The target is riboflavin kinase from Chlorarachniophyceae, or possibly one domain of it, an enzyme that phosphorylates riboflavin. Its site spans strands, their neighbouring loops and a helix, and the binder is a helical miniprotein of 94 residues.

Target sequence: MKALESCVCLKGKVVKGFQRGSKLLGWPTANLDPKAFENKIDHLDQGVYFGLAKIATHEKVFKTALSVGWNPHFKNKEKTVEAYLVNEFKEDFYGVEMRLMIVGHVRPQIPFDGLESLKKAIQGDVDATVQVLELQKYAKLYTDDFFSDSTAKSQL

Starting binder: QKKRKLFLNYRILSILEEQADFFLKKAKGEEVDEEELEEIEDDMLGMLKNMGMTADELLDLFRQYVEMVYKEDDAKAQAKLFKEVLDKVVKANQ

Co-folded model of the target and the binder:
Amino acid sequence: MKALESCVCLKGKVVKGFQRGSKLLGWPTANLDPKAFENKIDHLDQGVYFGLAKIATHEKVFKTALSVGWNPHFKNKEKTVEAYLVNEFKEDFYGVEMRLMIVGHVRPQIPFDGLESLKKAIQGDVDATVQVLELQKYAKLYTDDFFSDSTAKSQL
Amino acid sequence: QKKRKLFLNYRILSILEEQADFFLKKAKGEEVDEEELEEIEDDMLGMLKNMGMTADELLDLFRQYVEMVYKEDDAKAQAKLFKEVLDKVVKANQ
Repeated sequence: MKALESCVCLKGKVVKGFQRGSKLLGWPTANLDPKAFENKIDHLDQGVYFGLAKIATHEKVFKTALSVGWNPHFKNKEKTVEAYLVNEFKEDFYGVEMRLMIVGHVRPQIPFDGLESLKKAIQGDVDATVQVLELQKYAKLYTDDFFSDSTAKSQL
Repeated sequence: QKKRKLFLNYRILSILEEQADFFLKKAKGEEVDEEELEEIEDDMLGMLKNMGMTADELLDLFRQYVEMVYKEDDAKAQAKLFKEVLDKVVKANQ
């Protein structure tokens, strides 16, 4: 697992997901509106990343495993960002703004070898994300100005 | 036979879960959203055309998902309804 040279900061609406928990893994999922990308992820390879997320309805900054992937609707493989937030939520939050800081790389995409194998790999992604984000070198990211209400525009 | 490299990202897994939830509701006689059905059909078509999946491969993937996550009777009902919609999508797009 390796930190990016600089964190990638995305701000946009949650458009899909199971905020109360994925039945496969039990973690909330959130699909980020592609408008949030603003070419900021063009250089990121498809794969799994670790990061921090804040949703507008909550004060806490959550540890997050996320996939930079592609949308099956389009032949040109338009990128997607789907995040697993490490928290338990009581209510859905569709349309709520999310601030996502992509901090580092967990793994490249792996060939599919059955859903049981994939489930284990994704649980490993979440476990690795939780462990790495406990390191002191990431501690100040939890209070980064990006997670404040007025600072998302400064990412230009 | 299953040597083709298929890559499933988190978004595709979420799509499978969204479809499973929809078909569970339908199997239980709950009112279902027509816009959601249309999105499911568009997702199926995208997986067939853009991922290069056959209809049989897509059905097998969905069955694998629901058998892993749901009770046997629910998974059977979900897969049956999924197949009915998938067959309609395939026929409409010939």

All structures and outcomes here are computed, and none has been checked by experiment. Each round makes swaps in the binder's parent sequence, the best design up to that point.

Round 1 tries Y65E+Q78A. The binder's Tyr65 rests on the target's Leu24 and Leu115, while Gln78 makes no lasting contact. Modelled in complex with the target, the variant is seemingly a stronger binder, and it becomes the parent sequence. Glu65 touches only Leu24, and Ala78 stays clear. The binder's Asp42 gains a backbone hydrogen bond with the target's Phe74, which may help, but neither swap can be credited alone.

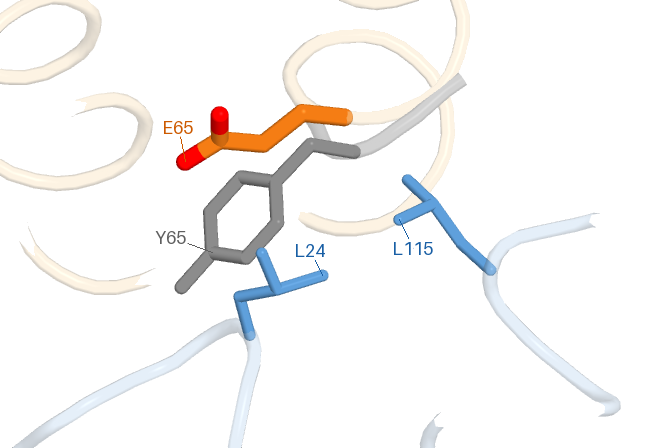
Y65E beside the target's Leu24 and Leu115, with the old side chain gray, the new one orange and target residues blue. Throughout, dashed lines are the polar contacts of just the one model drawn; the discussion ignores those that don't recur across predictions.

Round 2 tries Q64E+E65K, where Gln64 lies against the target's Leu115 and Glu65 against its Leu24. Predicted affinity stays about the same, so the parent sequence stands. Glu64 hydrogen-bonds to the Leu115 backbone, and Lys65 reaches both leucines. These positions seem tolerant of long polar side chains, though the effects could cancel.

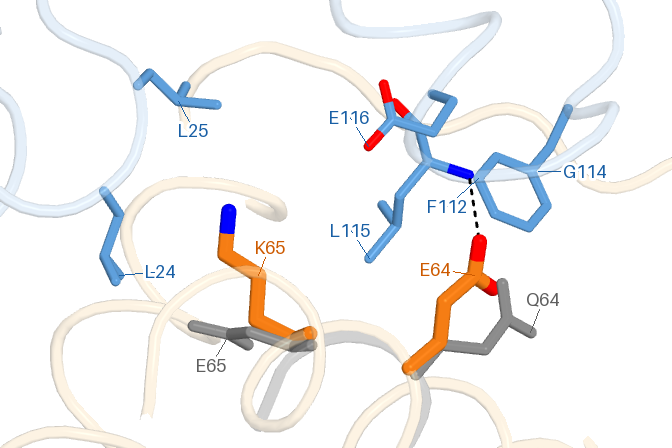
Q64E+E65K near the target's Leu24, Gly114 and Leu115.

Round 3 tries I15M+Y70E. Ile15 touches the target's Pro72, and the binder's Tyr70 has no stable partner. The variant is predicted to hold the target less firmly. Met15 still meets Pro72 and Glu70 remains free, but the binder's Leu6 and Leu13 slip off the target's Phe112 and Leu118, respectively. The local contacts do not explain why.

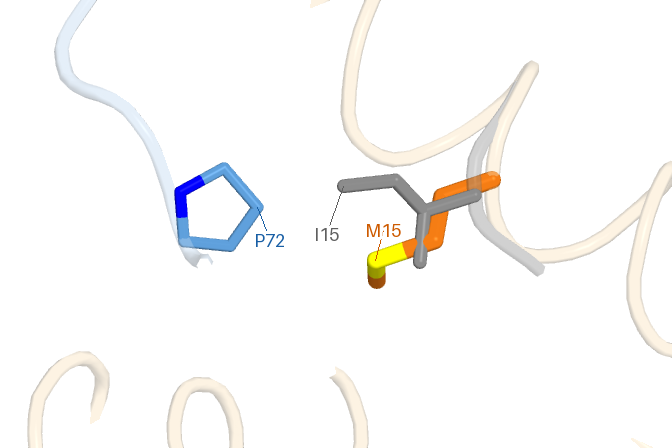
I15M beside the target's Pro72.

Round 4 tries N9M+I15P. Asn9 hydrogen-bonds to the backbone of the target's Trp70, and Ile15 sits on its Pro72. In the model, the binder appears to bind far less tightly, with no reliable placement. Methionine cannot make that side-chain hydrogen bond, and proline likely disrupts the first helix; either could be responsible.

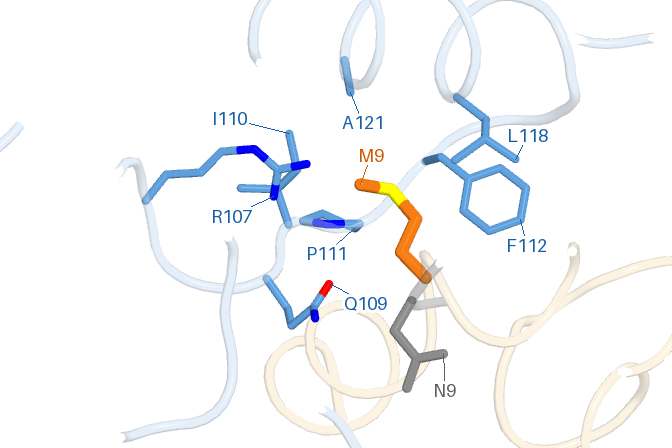
N9M with target residues including Arg107, Ile110, Phe112 and Leu118.

Round 5 makes L13E in the parent sequence, whose Leu13 nestles against the target's Leu25 and Leu118. The variant is computed to be much the weaker binder, and its position is uncertain. A carboxylate among these leucines would probably shed water without finding a compensating partner.

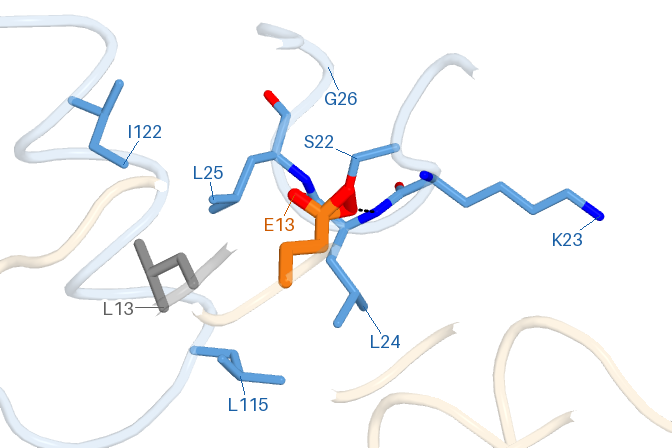
L13E among the target's Leu24, Leu25, Leu115 and Ile122.

Round 6 tries F7Y+Y10W. Phe7 covers the target's Gln109, Ile110 and Pro111. Tyr10 fits among target residues including Val48, Leu66 and Ile122, hydrogen-bonding to Asp125 and, through its backbone, Ser67. The modelled variant is seemingly a weaker binder. Tyr7 keeps the same neighbours, whereas Trp10 makes neither hydrogen bond. The pocket plausibly prefers tyrosine's size and hydroxyl, although the swaps are not tested separately.

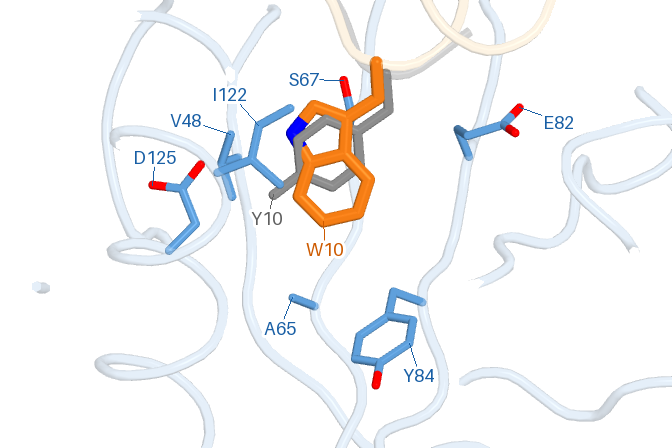
Y10W among the target's Val48, Ser67, Glu82, Ile122 and Asp125.

Round 7 tries L45V+G46E in the second helix. Leu45 leans on the target's Phe74, and Gly46 grazes its loop from Pro72 to Phe74. Predicted affinity falls sharply, and no dependable complex emerges. Glutamate may crowd the loop where glycine leaves room, while valine has less reach and suits helices less well than leucine.

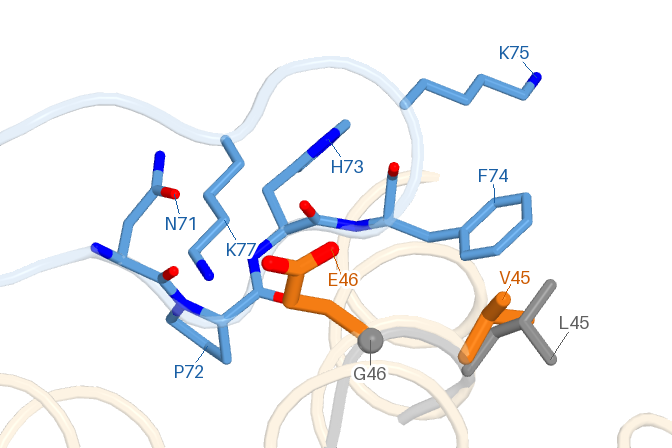
L45V+G46E laid onto the parent's pose, beside the target's Pro72, His73 and Phe74.

Round 8 tries E18T+E39R. Glu18 brushes the target's Lys16 and Gly17, and Glu39 forms a salt bridge with that lysine. The binder is predicted to hold the target less firmly. Neither new residue finds a steady partner. Removing both acids and adding a positive charge near Lys16 is a likely cause.

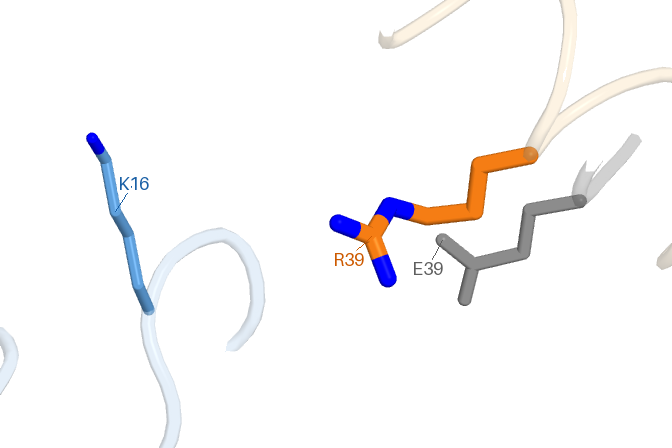
E39R near the target's Lys16.

Round 9 tries N50H. Asn50 only skims the target's Pro72, His73, Phe74 and Lys77. In the model, the binder appears to bind more tightly, and the swap is carried forward. His50 packs against Phe74 and hydrogen-bonds to its backbone, suggesting that a ring with polar nitrogens suits this loop. The gain comes despite losing the salt bridge from the binder's Glu39.

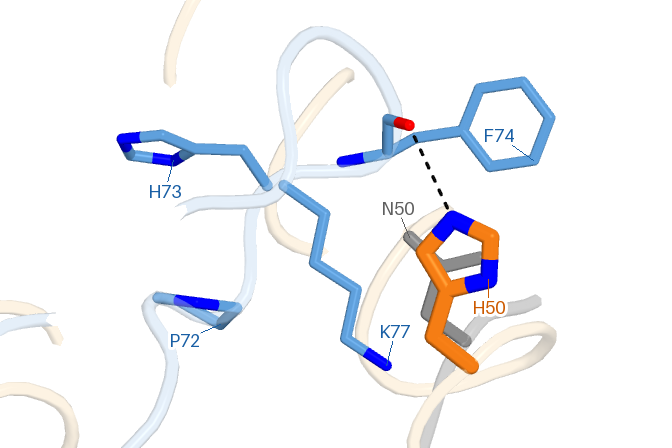
N50H beside the target's Pro72, His73, Phe74 and Lys77.

Round 10 makes R4Q+R11H in the new parent sequence. Arg4 has no regular contact, while Arg11 lies along the target's Asn31 and Thr80 and forms a salt bridge with its Glu82. The variant is computed to be a far weaker binder. Gln4 stays free, and His11 touches only the target's Pro72. Shorter and mostly uncharged, histidine seems a poor substitute for arginine, though the other swap may contribute.

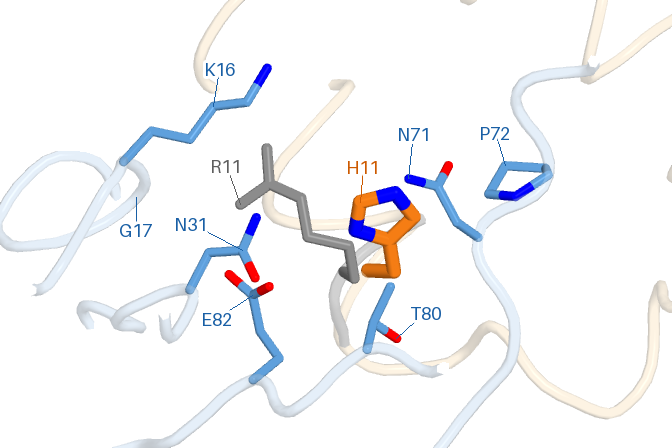
R11H near the target's Asn31, Pro72, Thr80 and Glu82.

Round 11 tries Y70W, where the binder's Tyr70 just reaches the target's Lys23. The modelled variant is seemingly no different as a binder and is not kept. Tryptophan makes the same glancing contact, so its larger ring presumably finds little to cover.

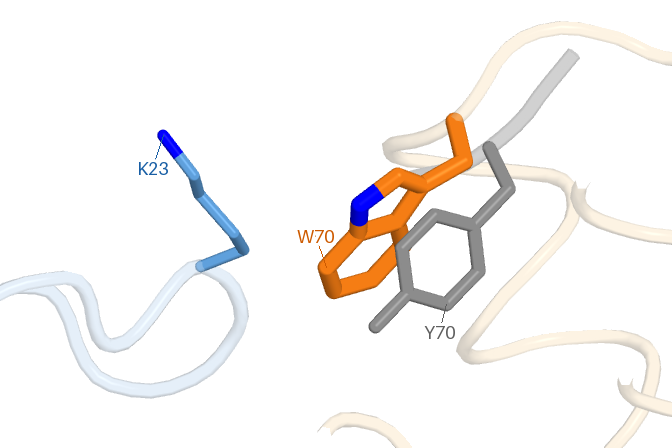
Y70W beside the target's Lys23.

Round 12 tries L61A in the third helix, where Leu61 presses on the target's Phe112 and Leu115. Predicted affinity drops steeply. Ala61 scarcely reaches either residue, and the binder's Met68 also loses Leu115. The smaller side chain probably leaves a gap in this hydrophobic cluster.

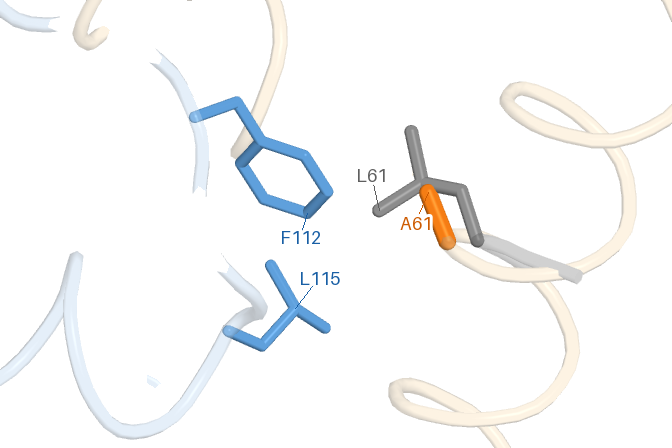
L61A facing the target's Phe112 and Leu115.

Round 13 tries L6F+D43F. Leu6 packs on the target's Phe112 and pairs with its backbone; Asp43 touches the target's Pro72 and hydrogen-bonds to His73. The binder is predicted to hold the target more firmly, and both swaps enter the parent sequence. Phe6 keeps only the backbone pairing, and Phe43 lies on Pro72, a natural partner for an aromatic ring. The binder's Lys5 now meets the target's Phe112 and Asp113, and its Phe7 backbone bonds to the target's Trp70. A resettled N-terminal loop may help, but each swap's share is unknown.

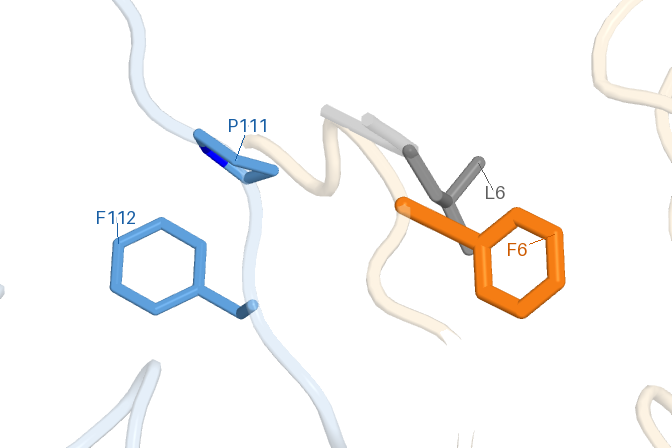
L6F beside the target's Pro111 and Phe112.

Round 14 tries F6L+E18A. Phe6 pairs with the backbone of the target's Phe112, and Glu18 rests against its Lys16. In the model, the binder appears to bind much less tightly. Leu6 regains its packing on Phe112, but the binder's Lys5 loses Phe112 and Asp113, and Ala18 merely grazes the target's Phe18. Since earlier parents carry Leu6, losing the acid near Lys16 is a reasonable suspect, though unproven.

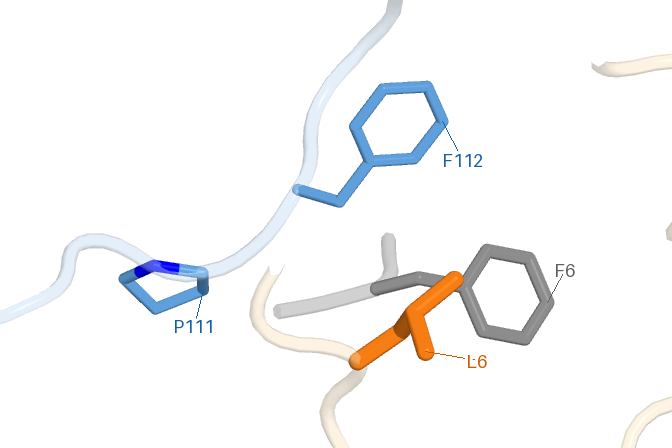
F6L beside the target's Pro111 and Phe112.

Round 15 makes D42E in the parent sequence. Asp42 lies along the target's His73, Phe74 and Lys75, hydrogen-bonding to the backbone of the latter two. The variant is computed to be neither stronger nor weaker, and is set aside. Glu42 preserves those bonds and adds a salt bridge with Lys75, which may be too exposed to water to add much.

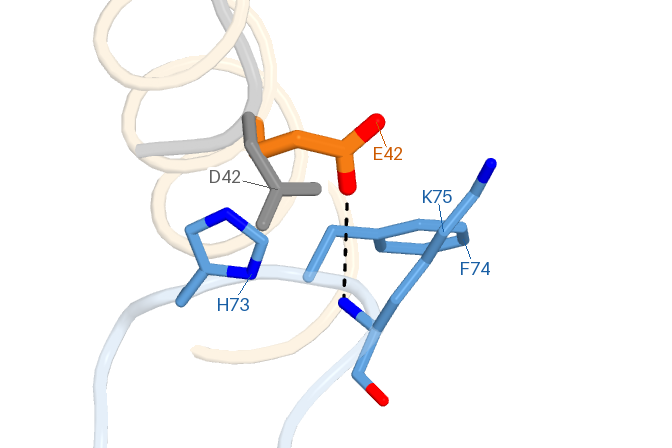
D42E along the target's His73, Phe74 and Lys75.

Round 16 tries L16E, where the binder's Leu16 contacts the target's Leu115. The modelled variant is seemingly a far weaker binder, without a trustworthy docked position. As at position 13, a charge facing a hydrophobic surface is the likely problem, and it may also disturb the binder's own core.

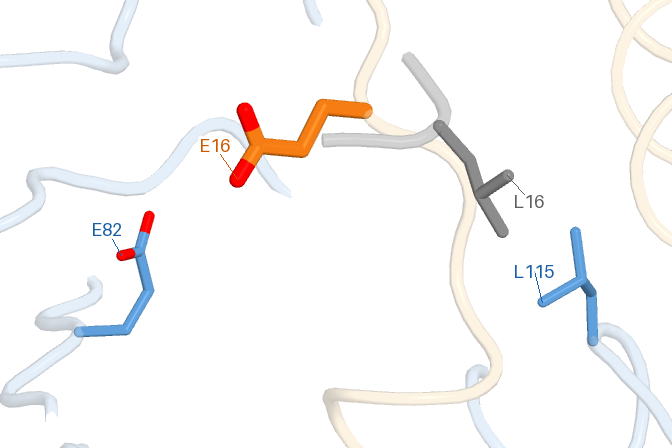
L16E laid onto the parent's pose, with the target's Glu82 and Leu115.

Round 17 tries L8W, where Leu8 sits against the target's Phe112 and Gly114. Predicted affinity goes down markedly. Trp8 packs on the target's Phe112 and Leu118 and hydrogen-bonds to the Phe112 backbone. However, the binder's Phe7 loses its bond to the target's Trp70, and Leu13 leaves the target's Leu115, so the bulky ring may displace its neighbours.

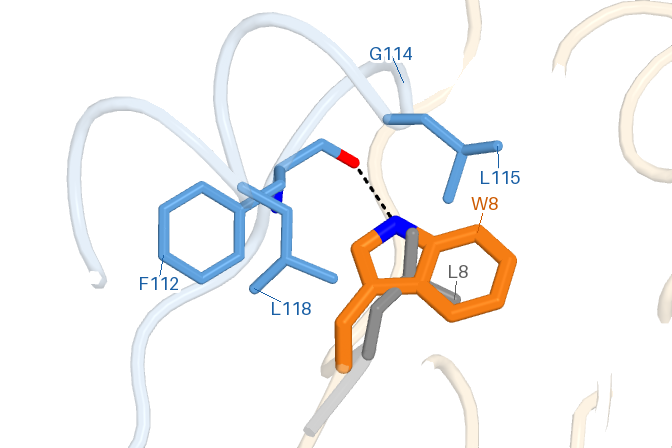
L8W among the target's Phe112, Gly114, Leu115 and Leu118.

The best design comes from round 13 and carries L6F+D43F+N50H+Y65E+Q78A. It is predicted to bind far better than the starting design, with a confidently modelled interface.

Final binder: QKKRKFFLNYRILSILEEQADFFLKKAKGEEVDEEELEEIEDFMLGMLKHMGMTADELLDLFRQEVEMVYKEDDAKAAAKLFKEVLDKVVKANQ

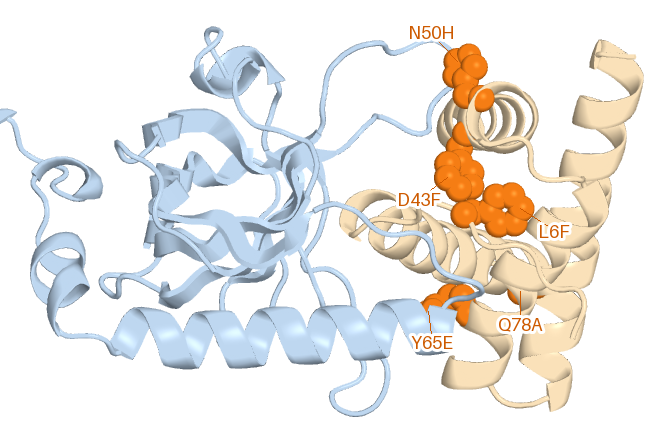
The final complex, with the target pale blue, the binder pale orange and side chains that differ from the start shown as orange spheres.

The predictions favor a binder that covers the target's hydrophobic surface around Phe112, Leu115 and Leu118 with leucines at positions 8, 13, 16 and 61. They disfavor charge at 13 or 16, extra bulk at 8 and a small side chain at 61. Along the target's loop from Trp70 to Lys75, they favor histidine at binder position 50 and either acid at 42.

Evidence from paired swaps is less certain, but it supports the binder's Tyr10 reaching the target's Asp125, Arg11 pairing with its Glu82, and acids at 18 and 39 near its Lys16. It also supports keeping Asn9, Ile15, Leu45 and Gly46 in the binder, with phenylalanines at 6 and 43, and avoiding proline in the first helix. Positions 64 and 65 appear to accept varied polar side chains, and a larger ring at 70 brings no predicted gain.